Q: The target is an Enterobacterales Hha/YmoA family nucleoid-associated regulatory protein: MAEEKTKIEYVMQLRRCQKRETFDTVVASMKEKLSGAELFKFLSAVDHRMAELATGKYYDKVPKEVWRLVK

The starting minibinder is: MRRIRRMIRRLRRRLRSARMRRRARRYHRRSIENAGAANLAVLIGSAEVSPEELQSIADLDEDEIEHHAERAGEILREIA

Here is the predicted structure of the unmutated complex.
């Protein structure tokens, strides 16, 4: 039985990736492991983390104005 | 919520094309940037997940869902 996580738990996991290569590897691995709603939740966390990297700040909730900066 | 439903309806119309669904899947497979938005396009194209299910099972707020829908629309225009 696969263990479910919250989106923020996935974000916290992604914050531990110190190199882009590690980040990319984790994303690819999870895309293979997860499906459906859980996959969507994880990929939303990927976008959340990318917003954090783009602004250099950690967020519990990414502000609407920050979402507009991430492309 | 009404704006988000309209955005998803537009995405669904564009994804009626089998060619667009194939391009969305290819983009999603290769992309790490905009990963949530790319996955949303794939899910809508499959017609397996309702907007209500998507919102209830994703740990997201309206601003984040709106972002995913906007980016998905931009992606579809880029790959068209």
């Amino acid at each position: 039985m696969a263990e479910e996580k919250t989106k923020i738990e996935y974000v916290m996991q992604l914050r531990r990736c110190q190199k882009r290569e590690t980040f990319d590897t984790v994303v690819a691995s999870m895309k293979e492991k997860l499906s459906g709603a859980e996959l969507f939740k994880f990929l939303s966390a990927v976008d959340h983390r990318m917003a954090e990297l783009a602004t250099g700040k950690y967020y519990d909730k990414v502000p609407k104005e920050v979402w507009r900066l991430v492309k | 919520m009404r704006r988000i439903r309209r955005m998803i309806r537009r995405l669904r119309r564009r994804l009626r094309s089998a060619r667009m669904r194939r391009r969305a899947r290819r983009y999603h497979r290769r992309s790490i940037e905009n990963a949530g938005a790319a996955n949303l396009a794939v899910l809508i194209g499959s017609a397996e997940v309702s907007p209500e299910e998507l919102q209830s099972i994703a740990d997201l707020d309206e601003d984040e869902i709106e972002h995913h829908a906007e980016r998905a629309g931009e992606i579809l225009r880029e790959i068209a």

A: All structures and binding effects here are computed predictions, not measurements.

Q: What does A35P do in the binder's third helix?

A: Alanine lies against target L43 and V46, and its backbone hydrogen-bonds to target D47. The substitution is a predicted gain and enters the parent sequence. Proline trades that bond for packing against all three residues, and its rigid ring may steady the start of the helix.

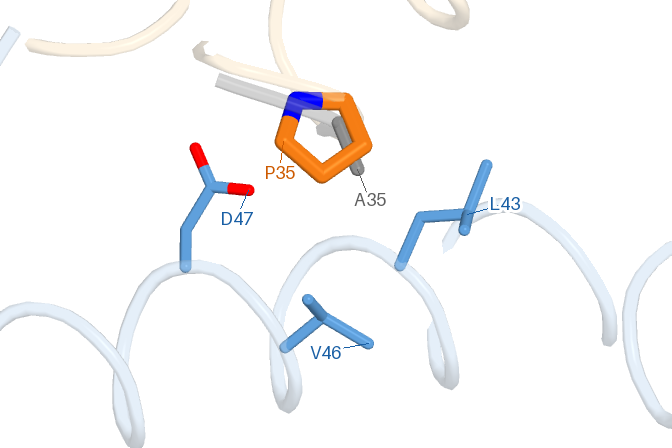
A35P is shown with the old side chain gray, the new one orange, and target L43, V46 and D47 blue. Here and below, any dashes link polar atoms that lie close in one sampled model; a bond that most other predictions lack is treated as absent in the text.

Q: What about N39Q with L60V?

A: Binder N39, in helix 3, touches target F40 and L43, while loop residue L60 meets that same F40. The pair brings a predicted gain, and both carry forward. Valine keeps the F40 contact, and glutamine adds target L39 and a hydrogen bond to target G36's backbone. Its longer reach may help, though neither substitution is tested alone.

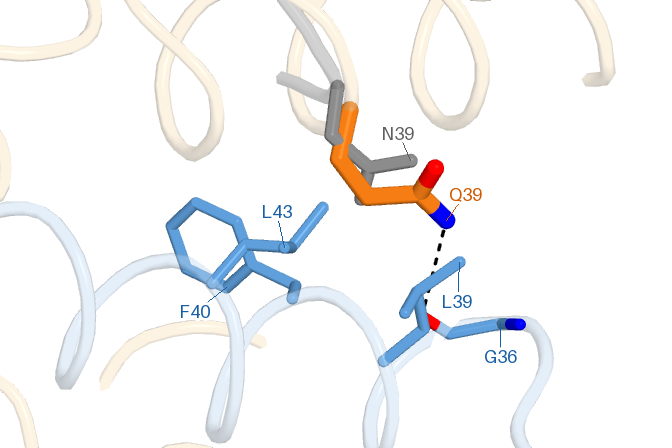
N39Q is shown with target G36, L39, F40 and L43.

Q: How do L40K, D63Y and H68Y fare together?

A: Binder L40 in helix 3 and H68 in helix 5 both touch target F40, with H68 also meeting target S44 and D47. Binder D63 pairs with target K61 and touches K64. A large predicted loss follows. Lysine pairs with target D47 and Y68 hydrogen-bonds to it, but Y63 loses the salt bridge and the binder shifts. The new residues may not fit the original seating.

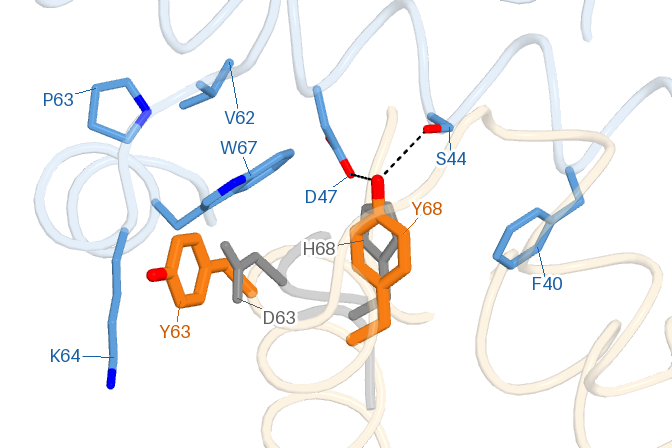
H68Y and D63Y appear with target residues including F40, S44, D47 and K64.

Q: And D59G?

A: This loop aspartate only grazes target T6, K7 and K41. Predicted binding is essentially unchanged, so the parent sequence stays. Glycine still brushes K7, suggesting the side chain adds little here.

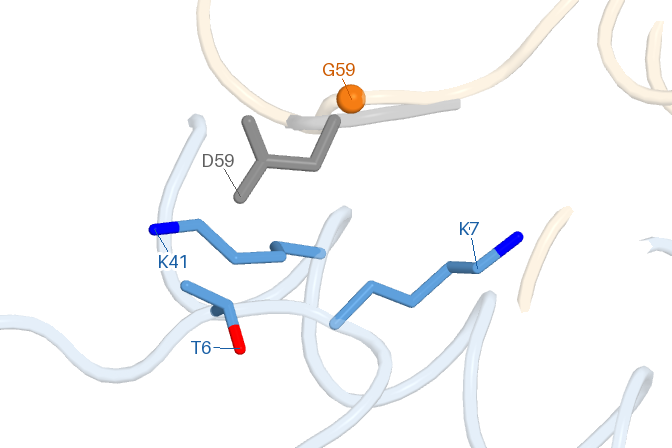
D59G is shown with target T6, K7 and K41.

Q: What happens with Q55M?

A: Binder Q55, in helix 4, has no lasting target contact. The variant gives a predicted gain and is kept. Methionine makes no lasting contact either, so the interface does not explain the result.

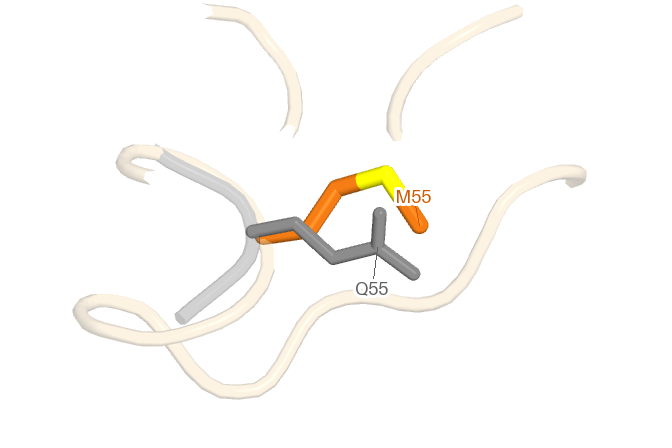
Q55M is shown with no target residue close enough to draw.

Q: What about S31A with E48R?

A: Both sit in binder loops, where S31 skims target K31 and E48 has no regular partner. Together they produce a predicted loss. Contacts stay much the same, leaving the cause unclear.

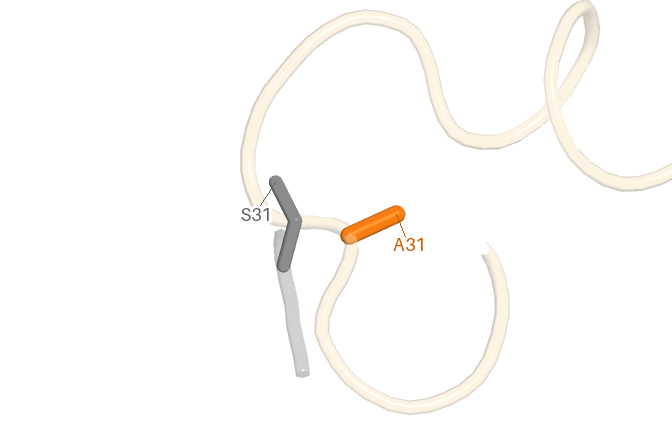
S31A is shown with no target residue in drawing range.

Q: How about G36D, L43V and D59Y?

A: In helix 3, binder G36 hydrogen-bonds through its backbone to target D47, and binder L43 rests on target G36 and F40. Loop residue D59 now touches and hydrogen-bonds to target K7. The predicted loss is large. Tyrosine reaches target F40, valine loses contact, and aspartate bonds to target S44 but sits near D47. Charge repulsion and lost packing could both contribute.

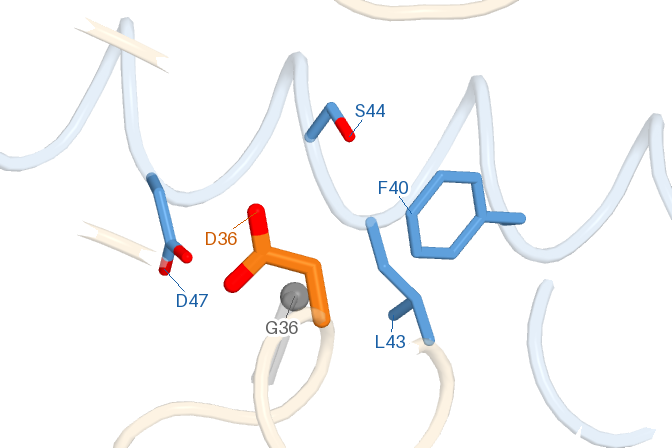
G36D is shown with target F40, L43, S44 and D47.

Q: What if H28A accompanies D59G?

A: Binder H28, in helix 2, makes a backbone hydrogen bond to target K31, as D59 does to target K7. This variant suffers a large predicted loss. Glycine keeps its bond, but alanine does not, and binder P35 leaves its usual partners. Since D59G was neutral in an earlier parent sequence, H28A is the likelier cause.

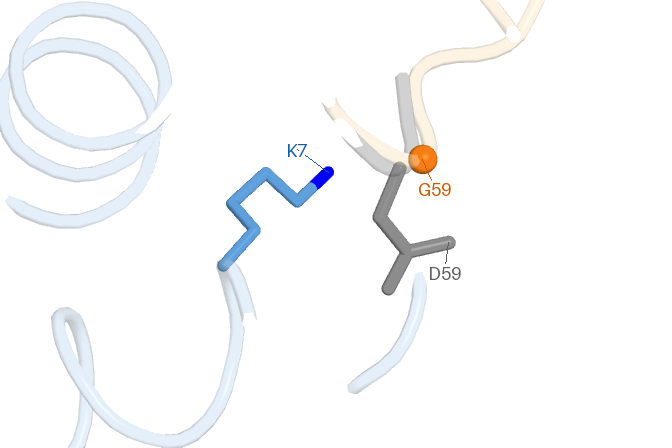
D59G is shown beside target K7.

Q: And L43I with D61E?

A: Binder L43 lies against target G36 and F40, and loop residue D61 forms a salt bridge with target K61. The result is a large predicted loss. The bridge survives and isoleucine meets target L39 and F40, but the binder shifts, pulling its P35 off target L43 and V46. Even conservative changes in branching or length may upset the fit.

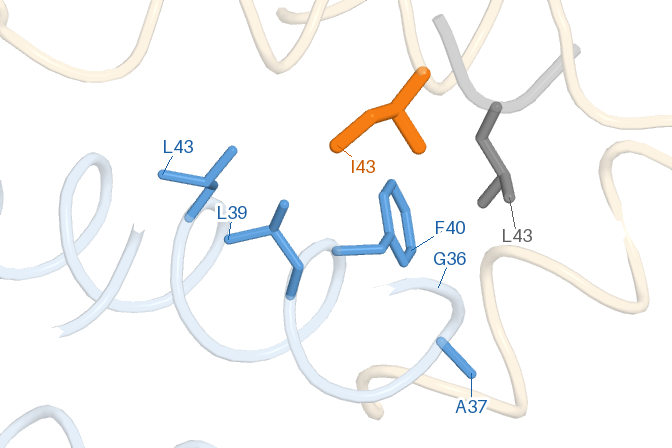
L43I appears with target G36, A37, L39, F40 and L43.

Q: What does A58E do?

A: This helix 4 alanine nestles against target F40 and K41. Replacing it causes a predicted loss. Glutamate gives up both contacts and merely grazes target K7, perhaps because the space suits only a small side chain.

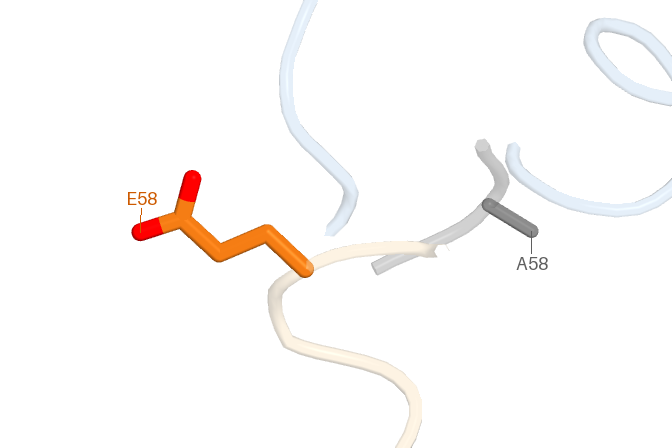
A58E is shown with the old binder laid onto the new pose.

Q: What about I32T, S46R and D59G together?

A: Binder I32, in a loop, brushes target R20 and M50, S46 in helix 3 has no lasting partner, and D59 contacts target K7. A predicted gain brings all three into the parent sequence. Threonine makes no stable contact, arginine skims target G36, and glycine retains the backbone bond to K7. Binder H67 also reaches target V70, which may help, but no single substitution can be credited.

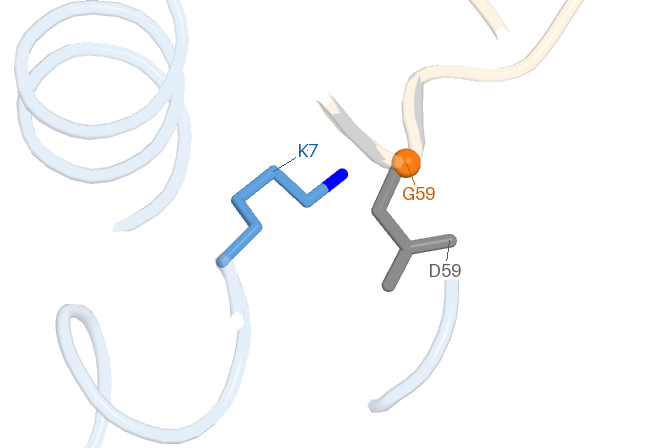
D59G is drawn with target K7.

Q: How does E64Q fare?

A: Binder E64, in helix 5, forms a salt bridge with target K7 and leans on target W67. The variant shows a predicted loss. Glutamine keeps W67 and hydrogen-bonds to K7 and target S44's backbone, but these neutral bonds apparently cannot replace the charge pair. Binder D61 also loses its bridge.

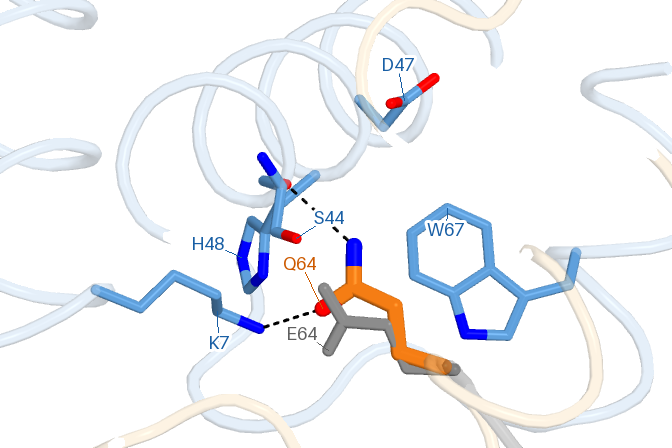
E64Q is shown with target K7, S44, D47, H48 and W67.

Q: And A58L?

A: Alanine's partners are again target F40 and K41. Here the predicted loss is large. Leucine only brushes target S44, and binder G59 loses its bond to target K7. With both charged and hydrophobic replacements disfavored, size is the probable problem.

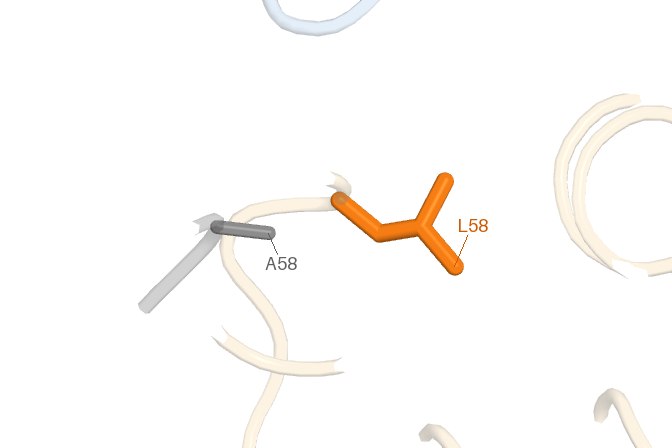
A58L is shown with the old binder overlaid on the new pose.

Q: What about A58Y with E64M?

A: Binder A58 touches target F40 and K41, while E64 engages target K7 and W67. The combination yields a large predicted loss. Tyrosine makes only glancing contacts, and methionine lies against target K7, S44 and W67 without a salt bridge. Added bulk and lost charge may both matter.

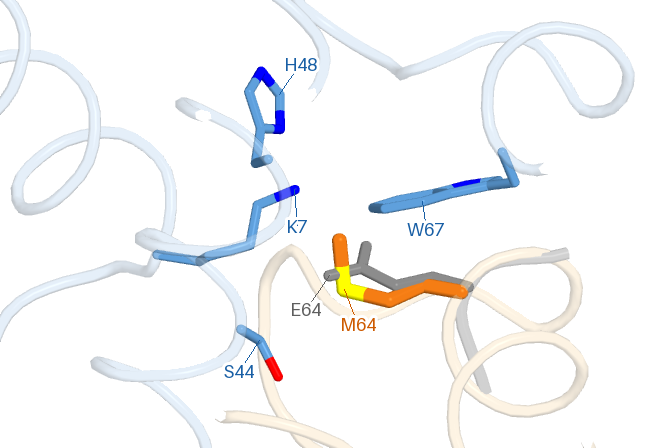
E64M appears with target K7, S44, H48 and W67.

Q: What happens with H67V?

A: This helix 5 histidine spans target W67 and V70. A predicted loss results. Valine retains only W67, probably because it lacks the ring's reach.

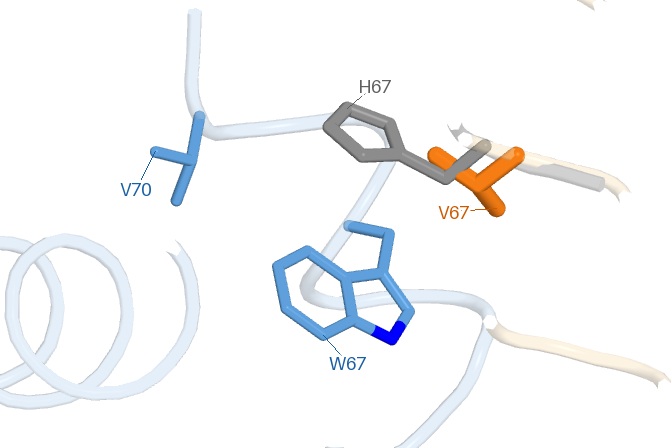
H67V is shown with target W67 and V70.

Q: How about G36W with A58I?

A: Binder G36 bonds through its backbone to target D47, and A58 sits against target F40 and K41. The pair incurs a large predicted loss. Tryptophan contacts target F40, L43, S44 and D47, and isoleucine keeps F40, but binder Q39 and G59 lose their hydrogen bonds. The larger side chains may wedge their neighbors away.

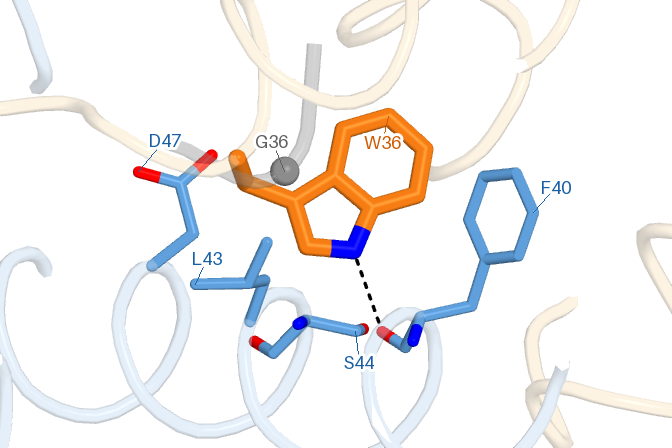
G36W is shown with target F40, L43, S44 and D47.

Q: And P35V?

A: Binder P35 rests against target L43, V46 and D47. The substitution leads to a large predicted loss. Valine keeps the first two contacts and, like alanine, bonds through its backbone to D47. Proline's shape and rigidity seem to matter more than that bond.

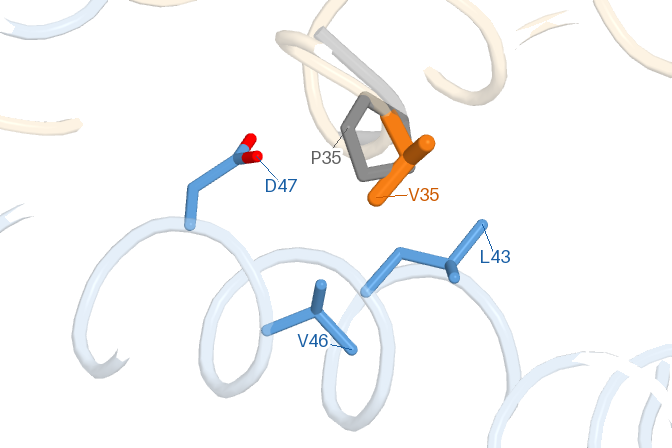
P35V is shown with target L43, V46 and D47.

Q: Which design is best overall?

A: The one carrying I32T, A35P, N39Q, S46R, Q55M, D59G and L60V, which shows a large predicted gain over the start and has a confidently modelled interface: MRRIRRMIRRLRRRLRSARMRRRARRYHRRSTENPGAAQLAVLIGRAEVSPEELMSIAGVDEDEIEHHAERAGEILREIA

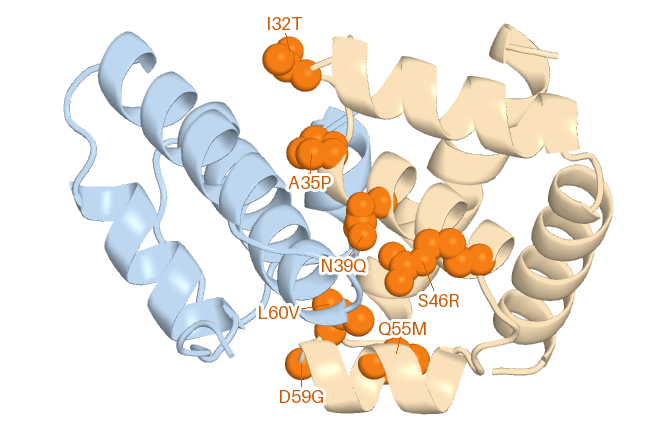
The final complex shows the target pale blue, the binder pale orange, and side chains that differ from the start as orange spheres.

Q: What does this target want from a binder?

A: The predictions favor surrounding target F40 with mostly nonpolar packing, supplied by binder L40, L43, L54, A58 and I65 along with Q39 and H68, which add hydrogen bonds. On the binder, they prefer proline at 35, a small residue at 58, a negative charge at 64 facing target K7, and histidine over valine at 67. Less certain, because the evidence comes from combined substitutions, are binder H28, G36 and L43, and the aspartates at 61 and 63 facing target K61.

They argue against enlarging binder position 58 or neutralizing 64, and probably against bulk or negative charge at 36, beside target D47. Extra contacts tend to bring no predicted benefit when they displace the ones that seat the binder.